Student: An arginine stands on a helix at this site, one turn from a proline. How does a nanobody fit against such a surface? The target is a Sphingomonas nuclease.

Target sequence: MKACAAIVAGLLASPVLAQDAAPKKLDPLAVQVVHNFGKCVAKRTPSAVEKVLGLDIRTAAYNEALRRVTTGHGYCLTSGALRAGGVLLAGALAEGALMADEGRGLAGKLAWHEGAAPIAARGELEAMGMCIVRKAPEATVALLKTEPTTEQETEALRSVTPFLGECTAKGTQVRINRPGLRAQIALAAYRITHTPASGS

Starting nanobody: QVQLQESGGGLVQAGGSLRLSCAASGSTFNILEMGWYRQAPGKEREFVAAITRGGSTRYADSVKGRFTISRDNAKNTVYLQMNSLKPEDTAVYYCAVLIEDDYITQYWGQGTQVTVSS

Co-folded model of the target and the binder:
């Protein structure tokens, strides 16, 4: 029953990647629970992560597969019910997959090199995330090694934020909470490492 | 919403100095980090420097030792002292808010032109 008004489109302001009112303040415990859930699923059932993250995020099949991960892995909840939104959950699954071997060699796989096949972004947030990961592979890995909601995470995010400004379209304003940015970076890193190169 | 006003750009000879400033107004949140980016013609926008409310600074390698960022928290104003300027520093310089409370942001000013002649 919340008729948050569909804001009448396309009028006056520069485009904004996240223009709704700030989301409800995220409980640090909820962020920790979804992070640990993603690690647990990736460790115990890596094929489930590959199946859901291999789907196009724009499709109903993706949303259904993501829901099935949450209902099929209750043993991965550390406390309470999982109440994270889809992006945070998907990001946690991606992060769990990327860090399964503690991120060994990951920065090298993320680094831009001449001749790398381009990956078509499926939206502006994914384009931003892939740009960040390519420009800052070491900072990306350092971020993913931190525990969420800690001072170490905050410091690692500050090493990433210079690249966020380099990776947004001219005239675009960005506003994203810290768990959301981490999720976007993890999903982008996953896309980069799990998209077949031309000829492979 | 947040309004950023840059000033201090202009034309200067190589080896010279300029001081940029940028005042932020209209924010209802604590501005925890502000900084500068630049974009030269035909090039991508690049990070220059940032400073936190507590005074912690970061610089791009290309400007370390030549540029100094500082901040007046009471005025929500950030300054960029640019010394030993090179023709390669020629760009439009943009002020930005990078962190507001729990949000990572990119609010931009209109930019100020810096031109360094040889």
């Amino acid at each position: 029953m919340k008729a948050c008004a569909a804001i009448v489109a396309g009028l006056l302001a520069s485009p904004v990647l996240a223009q709704d009112a700030a989301p409800k303040k995220l409980d640090p415990l909820a962020v920790q629970v979804v992070h640990n859930f993603g690690k647990c699923v990736a460790k115990r059932t890596p094929s489930a992560v590959e199946k859901v993250l291999g789907l196009d995020i724009r499709t109903a099949a993706y949303n259904e597969a993501l829901r099935r991960v949450t209902t099929g892995h209750g043993y991965c909840l550390t406390s309470g019910a999982l109440r994270a939104g889809g992006v945070l959950l998907a990001g946690a699954l991606a992060e769990g997959a990327l860090m399964a071997d503690e991120g060994r060699g990951l920065a090298g796989k993320l680094a831009w090199h001449e001749g790398a096949a381009p990956i078509a972004a499926r939206g502006e947030l994914e384009a931003m995330g892939m740009c960040i990961v390519r420009k800052a592979p070491e900072a990306t890995v350092a971020l993913l090694k931190t525990e969420p909601t800690t001072e170490q995470e905050t410091e690692a995010l500050r090493s990433v934020t210079p690249f966020l400004g380099e990776c947004t379209a001219k005239g675009t304003q960005v506003r994203i909470n810290r768990p959301g940015l981490r999720a976007q970076i993890a999903l982008a890193a996953y896309r980069i490492t799990h998209t077949p190169a031309s000829g492979s | 919403q947040v309004q950023l006003q840059e000033s201090g750009g202009g034309l200067v000879q190589a080896g010279g100095s300029l001081r940029l400033s940028c005042a932020a107004s209209g924010s209802t949140f604590n501005i925890l980090e502000m900084g500068w980016y630049r974009q030269a013609p035909g090039k991508e926008r690049e990070f220059v420097a940032a400073i936190t409310r507590g005074g912690s600074t970061r610089y791009a390698d290309s400007v370390k030792g030549r540029f100094t960022i500082s901040r007046d928290n009471a005025k929500n104003t950030v300054y960029l002292q640019m010394n030993s300027l090179k023709p390669e520093d020629t760009a439009v310089y943009y002020c930005a808010v990078l962190i507001e409370d729990d949000y990572i942001t990119q609010y931009w000013g209109q930019g100020t032109q810096v031109t360094v002649s040889s």

Tutor: Structures and outcomes here are all computed, so read every effect on binding as a prediction. Numbering runs sequentially along each chain, without an antibody scheme. That arginine is the target's Arg158, beside the binder's CDR2. The binder's framework lies over target Pro162, Gly165 and Glu166, while CDR3 pairs backbone to backbone with target Val174 and Ile176. Each mutant is compared with the parent sequence, meaning the best design so far.

Student: What does T105Q do in CDR3?

Tutor: It is predicted to stabilize the complex. The binder's threonine only rests against target Arg175, whereas glutamine keeps that contact and adds a hydrogen bond, probably because its amide reaches farther. This mutant becomes the parent sequence.

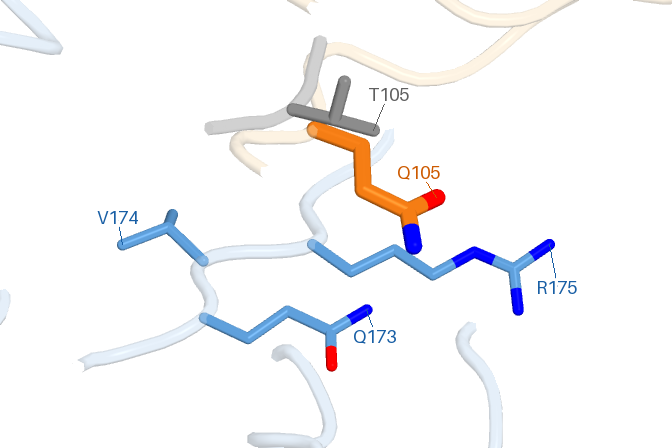
T105Q beside target Gln173, Val174 and Arg175, with the old side chain gray, the new one orange and target residues blue. These views use one predicted model apiece and draw its polar contacts as dashes; the text follows the consensus of the predictions, so the two can differ.

Student: And I99S with Q106M, both in CDR3?

Tutor: Predicted affinity is about unchanged. Serine gives up isoleucine's contact with target Thr161. Methionine stays against target Leu164 and adds Gly165, but the backbone hydrogen bond to Val174 goes. Nearby, binder Glu100 gains a salt bridge to target Arg178 while binder Asp102 loses one to Lys25. Gains and losses may cancel, and neither substitution is kept.

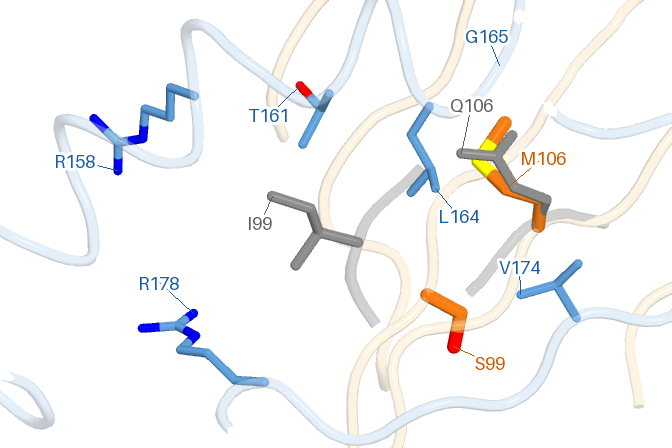
Q106M and I99S with target Arg158, Thr161, Leu164, Gly165, Val174 and Arg178.

Student: What about T52Y in CDR2 with D102F in CDR3?

Tutor: That mutant ranks far worse, and the model cannot place it reliably. In the parent sequence, binder Thr52 grazes target Arg158 and binder Asp102 forms a salt bridge with Lys25. Two aromatic rings may be awkward at these charged spots, but neither can be blamed individually.

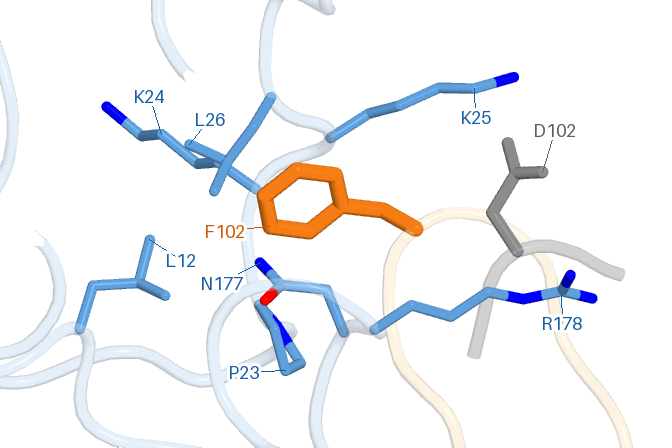
D102F laid onto the parent's pose, near target Pro23, Lys24, Lys25 and Asn177.

Student: How does F29S in CDR1 fare?

Tutor: Predicted affinity falls sharply, with no dependable binding pose. Binder Phe29 has no consistent target contact in this parent sequence, so contacts do not explain the result. Perhaps its ring supports the nanobody's own loop structure in a way that serine cannot.

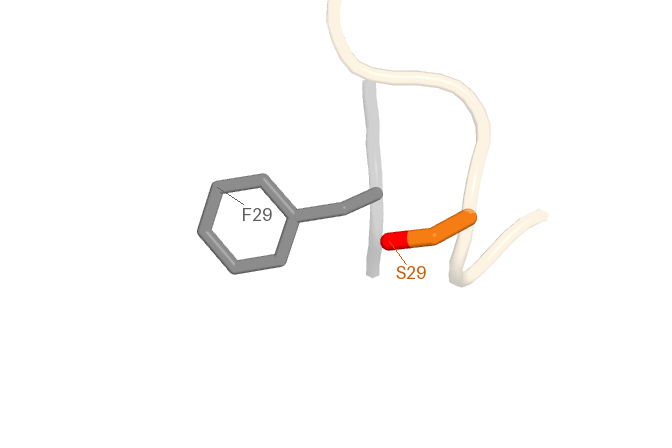
F29S, with no target residue close enough to draw.

Student: Suppose R58L in CDR2 joins I104L and Q106M in CDR3.

Tutor: The result is a better predicted binder, and all three carry forward. Binder Leu58 keeps the contact with target Pro162 while giving up arginine's packing and hydrogen bond with Arg158. Removing a positive charge beside that arginine plausibly helps. Binder Leu104 retains the backbone bond to target Ile176 and shifts from Thr161 and Leu181 to Arg178. Met106 only brushes target Gly165, losing Leu164 and the Val174 bond. Elsewhere, binder Glu33 gains a hydrogen bond to target Thr161. No single substitution can take the credit.

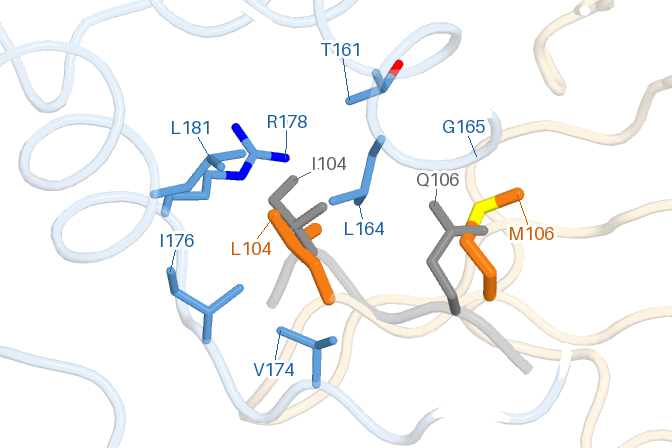
I104L and Q106M among target Thr161, Leu164, Gly165, Val174, Ile176, Arg178 and Leu181.

Student: What follows from T52S, Y103D and L104I?

Tutor: This mutant is inferior by the score. In the binder's CDR3, Tyr103 spans target Ala22, Pro23, Arg175 and Ile176, but aspartate reaches only the last two. Serine loosens the contact with target Arg158, while isoleucine keeps the backbone bond to Ile176. Lost coverage by the ring is one plausible cause.

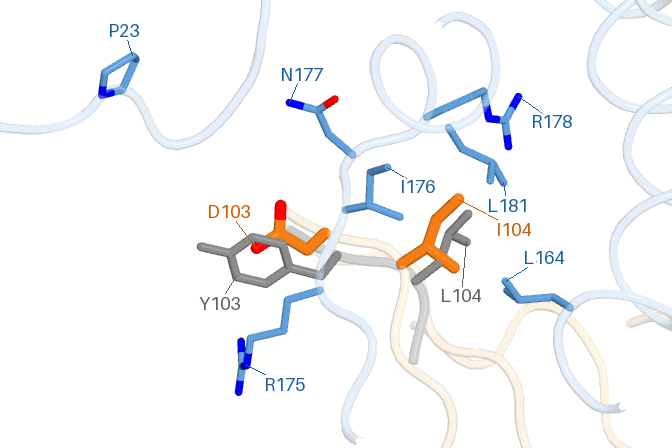
Y103D and L104I near target Pro23, Arg175, Ile176, Asn177 and Arg178.

Student: And T52D, L104I and Q105T?

Tutor: Together they are predicted to destabilize the complex, although binder Asp52 makes a salt bridge with target Arg158. Isoleucine keeps leucine's contacts, and threonine settles against target Gln173 where glutamine skimmed Val174. Binder Glu100 stops packing against target Arg178. Undoing the favorable T105Q may contribute; a new salt bridge does not guarantee a net gain.

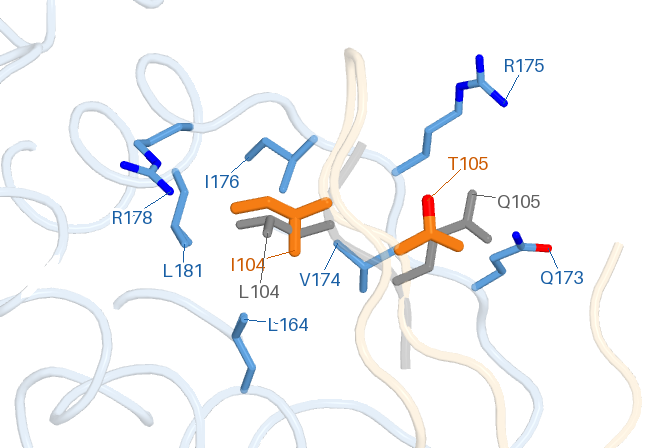
L104I and Q105T beside target Gln173, Val174, Arg175, Ile176 and Arg178.

Student: What happens with T52S and E100M?

Tutor: Predicted affinity falls steeply. Binder Glu100, in CDR3, both lies against target Arg178 and pairs with its charge, whereas neutral methionine can only pack. Serine again slackens the Arg158 contact, and binder Glu33 loses its bond to target Thr161. The missing salt bridge is a likely cost, though it is not isolated.

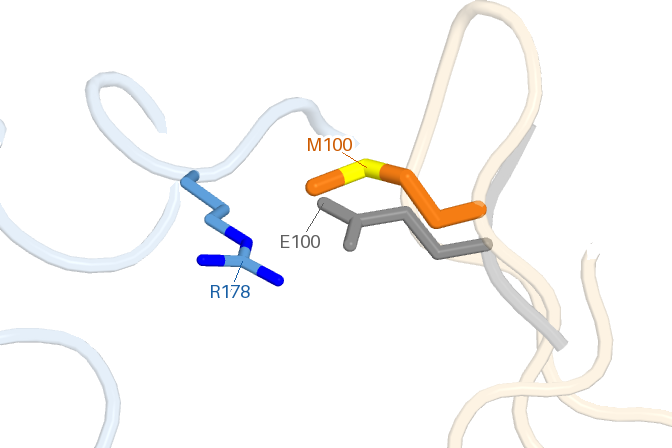
E100M beside target Arg178.

Student: How about L98D, D102S and L104F, all in CDR3?

Tutor: They give a much poorer predicted binder. Binder Leu98 sits against target Thr161, and aspartate loses that contact, perhaps because a charge is unwelcome there. The Glu33 bond to Thr161 also disappears. Serine meets target Lys25, which aspartate only grazed, and phenylalanine adds packing with Leu164, Ile176 and Leu181. Those extra contacts do not rescue the mutant.

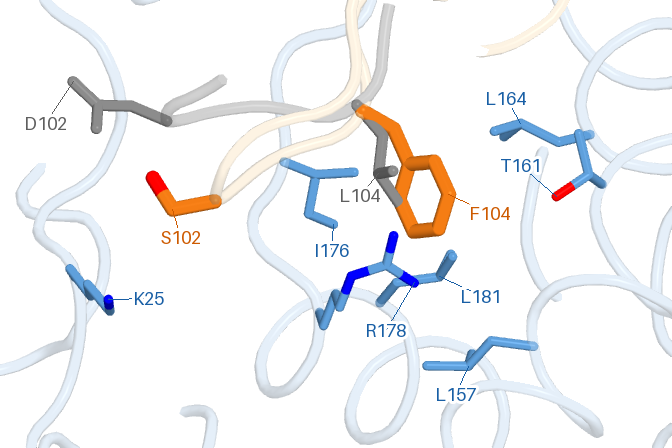
L104F and D102S with target Lys25, Thr161, Leu164, Ile176, Arg178 and Leu181.

Student: What of T52K, L104M and M106F?

Tutor: That combination ranks far worse. Binder Lys52 still touches target Arg158 but brings a like charge close, which probably repels it. Methionine at 104 adds target Leu181, and phenylalanine at 106 presses against Leu164 and Gly165, while the binder's framework Trp108 loses Lys170. Crowding could contribute too.

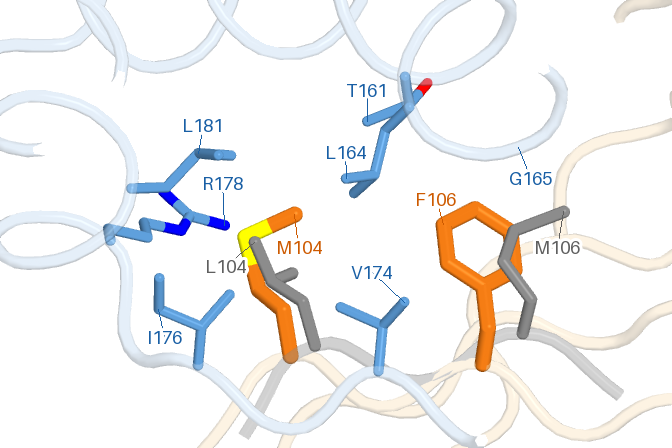
L104M and M106F among target Leu164, Gly165, Ile176, Arg178 and Leu181.

Student: And L58M with D102G?

Tutor: Predicted affinity rises, making this the parent sequence. Methionine keeps leucine's contact with target Pro162 and extends to Ser159. Binder position 102 has only glancing contacts either way, with target Pro23, Lys25 and Asn177 before, and Lys24 and Asn177 after. Glycine may let CDR3 bend more comfortably, but either substitution could be responsible.

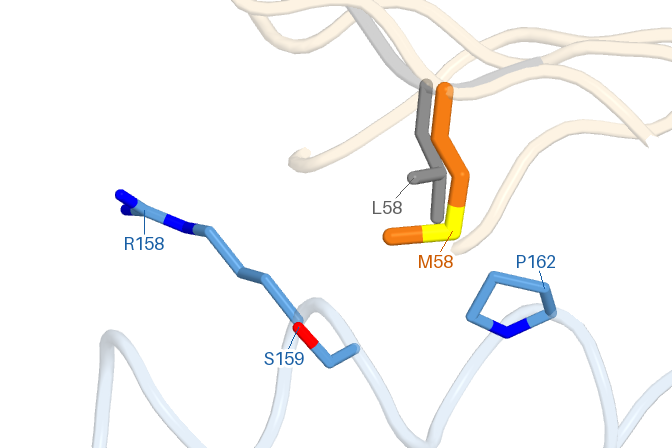
L58M beside target Arg158, Ser159 and Pro162.

Student: What about L32R in CDR1, with L98F and Y103S?

Tutor: This mutant is far inferior by the score. Binder Leu32 scarcely reaches target Arg178, and arginine there puts positive charge near both Arg158 and Arg178. Serine loses tyrosine's hydrogen bond to the target's Ala22 backbone and most of its packing. Phenylalanine keeps the Thr161 contact, though binder Glu33 loses its bond there. Repulsion and lost packing are both plausible causes.

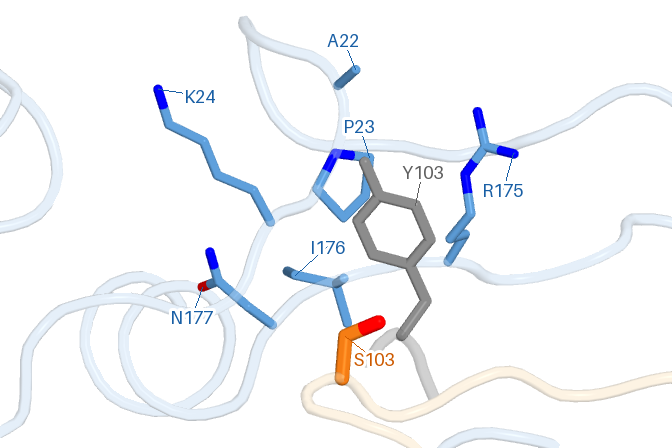
Y103S with target Ala22, Pro23, Lys24, Arg175, Ile176 and Asn177.

Student: How do L98V, Y103R and L104F compare?

Tutor: They are predicted to destabilize the complex greatly. The shorter valine hardly reaches target Thr161. Binder Arg103 keeps the Ala22 bond but loses Pro23 and sits near the like charge of Arg175. Phenylalanine at 104 again touches more of the target than leucine, including Thr161 and Leu181, so broader contact need not mean a better fit.

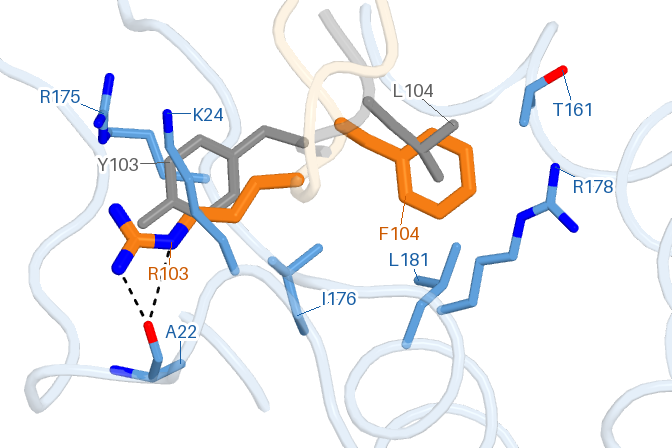
Y103R and L104F near target Ala22, Lys24, Thr161, Arg175, Ile176, Arg178 and Leu181.

Student: And L98Y, D101V and M106A in CDR3?

Tutor: The mutant ranks much worse, and its position on the target is uncertain. In the parent sequence, binder Leu98 meets target Thr161, Asp101 pairs with Lys24, and Met106 skims Gly165. Valine cannot make that salt bridge and tyrosine may be too large, but there are no trustworthy new contacts to settle it.

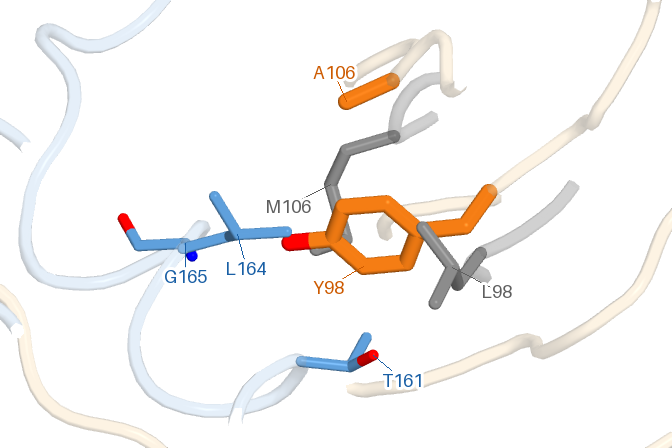
L98Y and M106A beside target Thr161, Leu164 and Gly165.

Student: What does L98F do alongside G102P?

Tutor: The pair makes a poorer predicted binder. Phenylalanine adds target Leu164 to Thr161, and proline rests against Lys24 and Lys25, more contact than glycine made. Binder Met58 loses target Ser159. The contacts explain little; the larger ring or the stiffer backbone may strain CDR3.

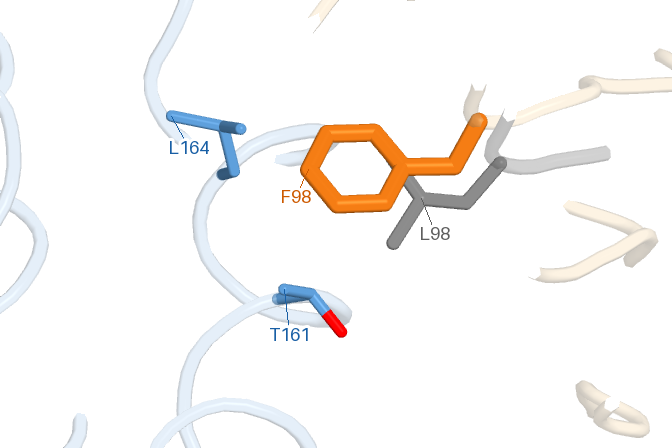
L98F beside target Thr161 and Leu164.

Student: How about M58I, G102D and L104I?

Tutor: Predicted affinity falls. Binder Ile58 trades target Ser159 and Pro162 for Arg158. Aspartate at 102 remains marginal, near target Lys25 and Asn177, and isoleucine at 104 keeps leucine's contacts. Elsewhere, binder Tyr103 loses its Ala22 bond and Trp108 loses Lys170, suggesting that the loop sits slightly differently.

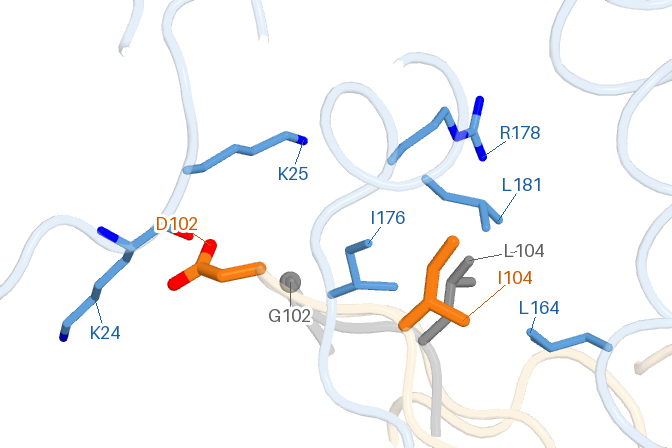
L104I and G102D with target Lys24, Lys25, Ile176 and Arg178.

Student: And T52N, T57P and M58L, all in CDR2?

Tutor: This mutant ranks better and becomes the parent sequence. Asparagine packs against target Arg158, which threonine only grazed. Proline just reaches it from a position that had no stable contact, and leucine moves onto it from Ser159 and Pro162. Binder Ser56 now hydrogen-bonds to Arg158, and binder Glu33 exchanges its Thr161 bond for a salt bridge with that arginine. Proline may help shape the loop, though the three act together here.

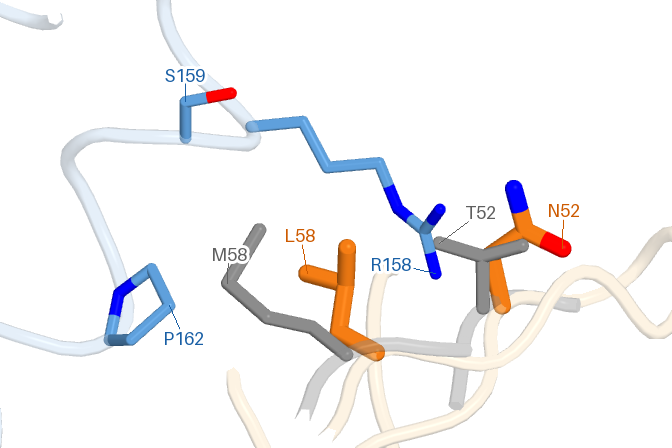
M58L and T52N beside target Arg158, Ser159 and Pro162.

Student: What comes of P57G, D101Q and Y103L?

Tutor: They are predicted to destabilize the complex. Glycine loses proline's light touch on target Arg158, and binder Leu58 slips off it too. Glutamine forfeits the salt bridge to target Lys24. Leucine at 103 keeps much of tyrosine's packing but loses Pro23 and the Ala22 bond. Any of these losses could matter.

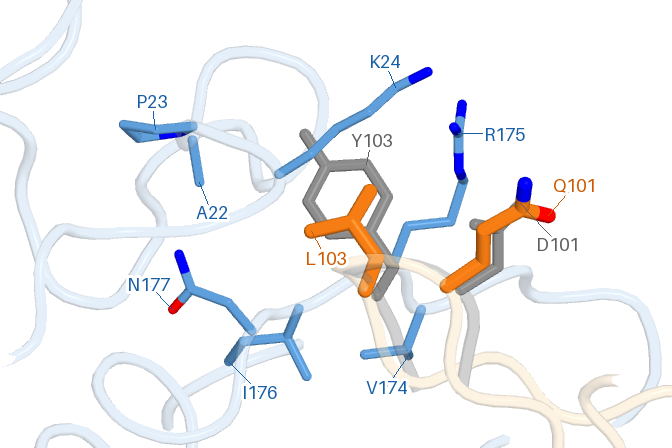
Y103L and D101Q near target Ala22, Pro23, Lys24, Arg175, Ile176 and Asn177.

Student: Which design is best overall?

Tutor: The one carrying T52N, T57P, R58L, D102G, I104L, T105Q and Q106M. It is a far better predicted binder than the start, with a confidently modeled interface.

Final nanobody: QVQLQESGGGLVQAGGSLRLSCAASGSTFNILEMGWYRQAPGKEREFVAAINRGGSPLYADSVKGRFTISRDNAKNTVYLQMNSLKPEDTAVYYCAVLIEDGYLQMYWGQGTQVTVSS

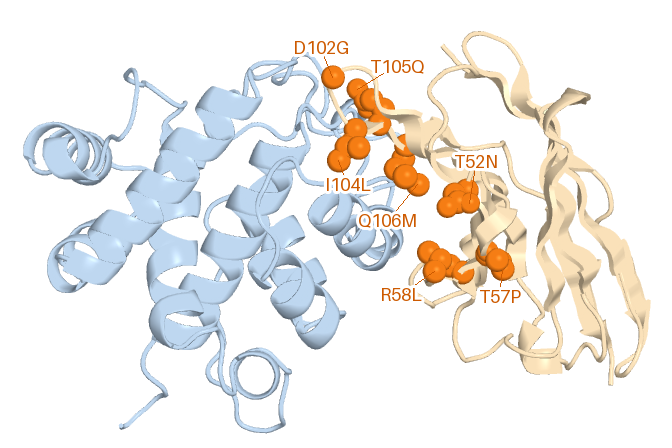
The final complex, with the target pale blue, the binder pale orange and side chains that differ from the start as orange spheres.

Student: So what does this target want from a binder?

Tutor: The predictions favor acidic partners for its positive charges: binder Glu33 for target Arg158, Glu100 for Arg178, Asp101 for Lys24 and Glu44 for Lys135. Around Arg158, they favor neutral binder residues, with Asn52 and Leu58 packing, Ser56 hydrogen-bonding and Pro57 between them. The binder's framework Tyr37, Arg45, Phe47 and Trp108, never varied here, cover the target from Pro162 to Lys170.

In CDR3, they favor leucine at 98 against target Thr161, tyrosine at 103 bridging Ala22 to Lys24 and Arg175 to Asn177, and leucine at 104 with its backbone bonded to Ile176. Glycine at 102 and glutamine at 105 also suit. Most substitutions come in groups, so these preferences are inferences. The predictions argue against new positive charges near the target's arginines, aromatic bulk at binder positions 98 and 104, shrinking Tyr103, and swapping Phe29 for serine, even when it makes no steady target contact.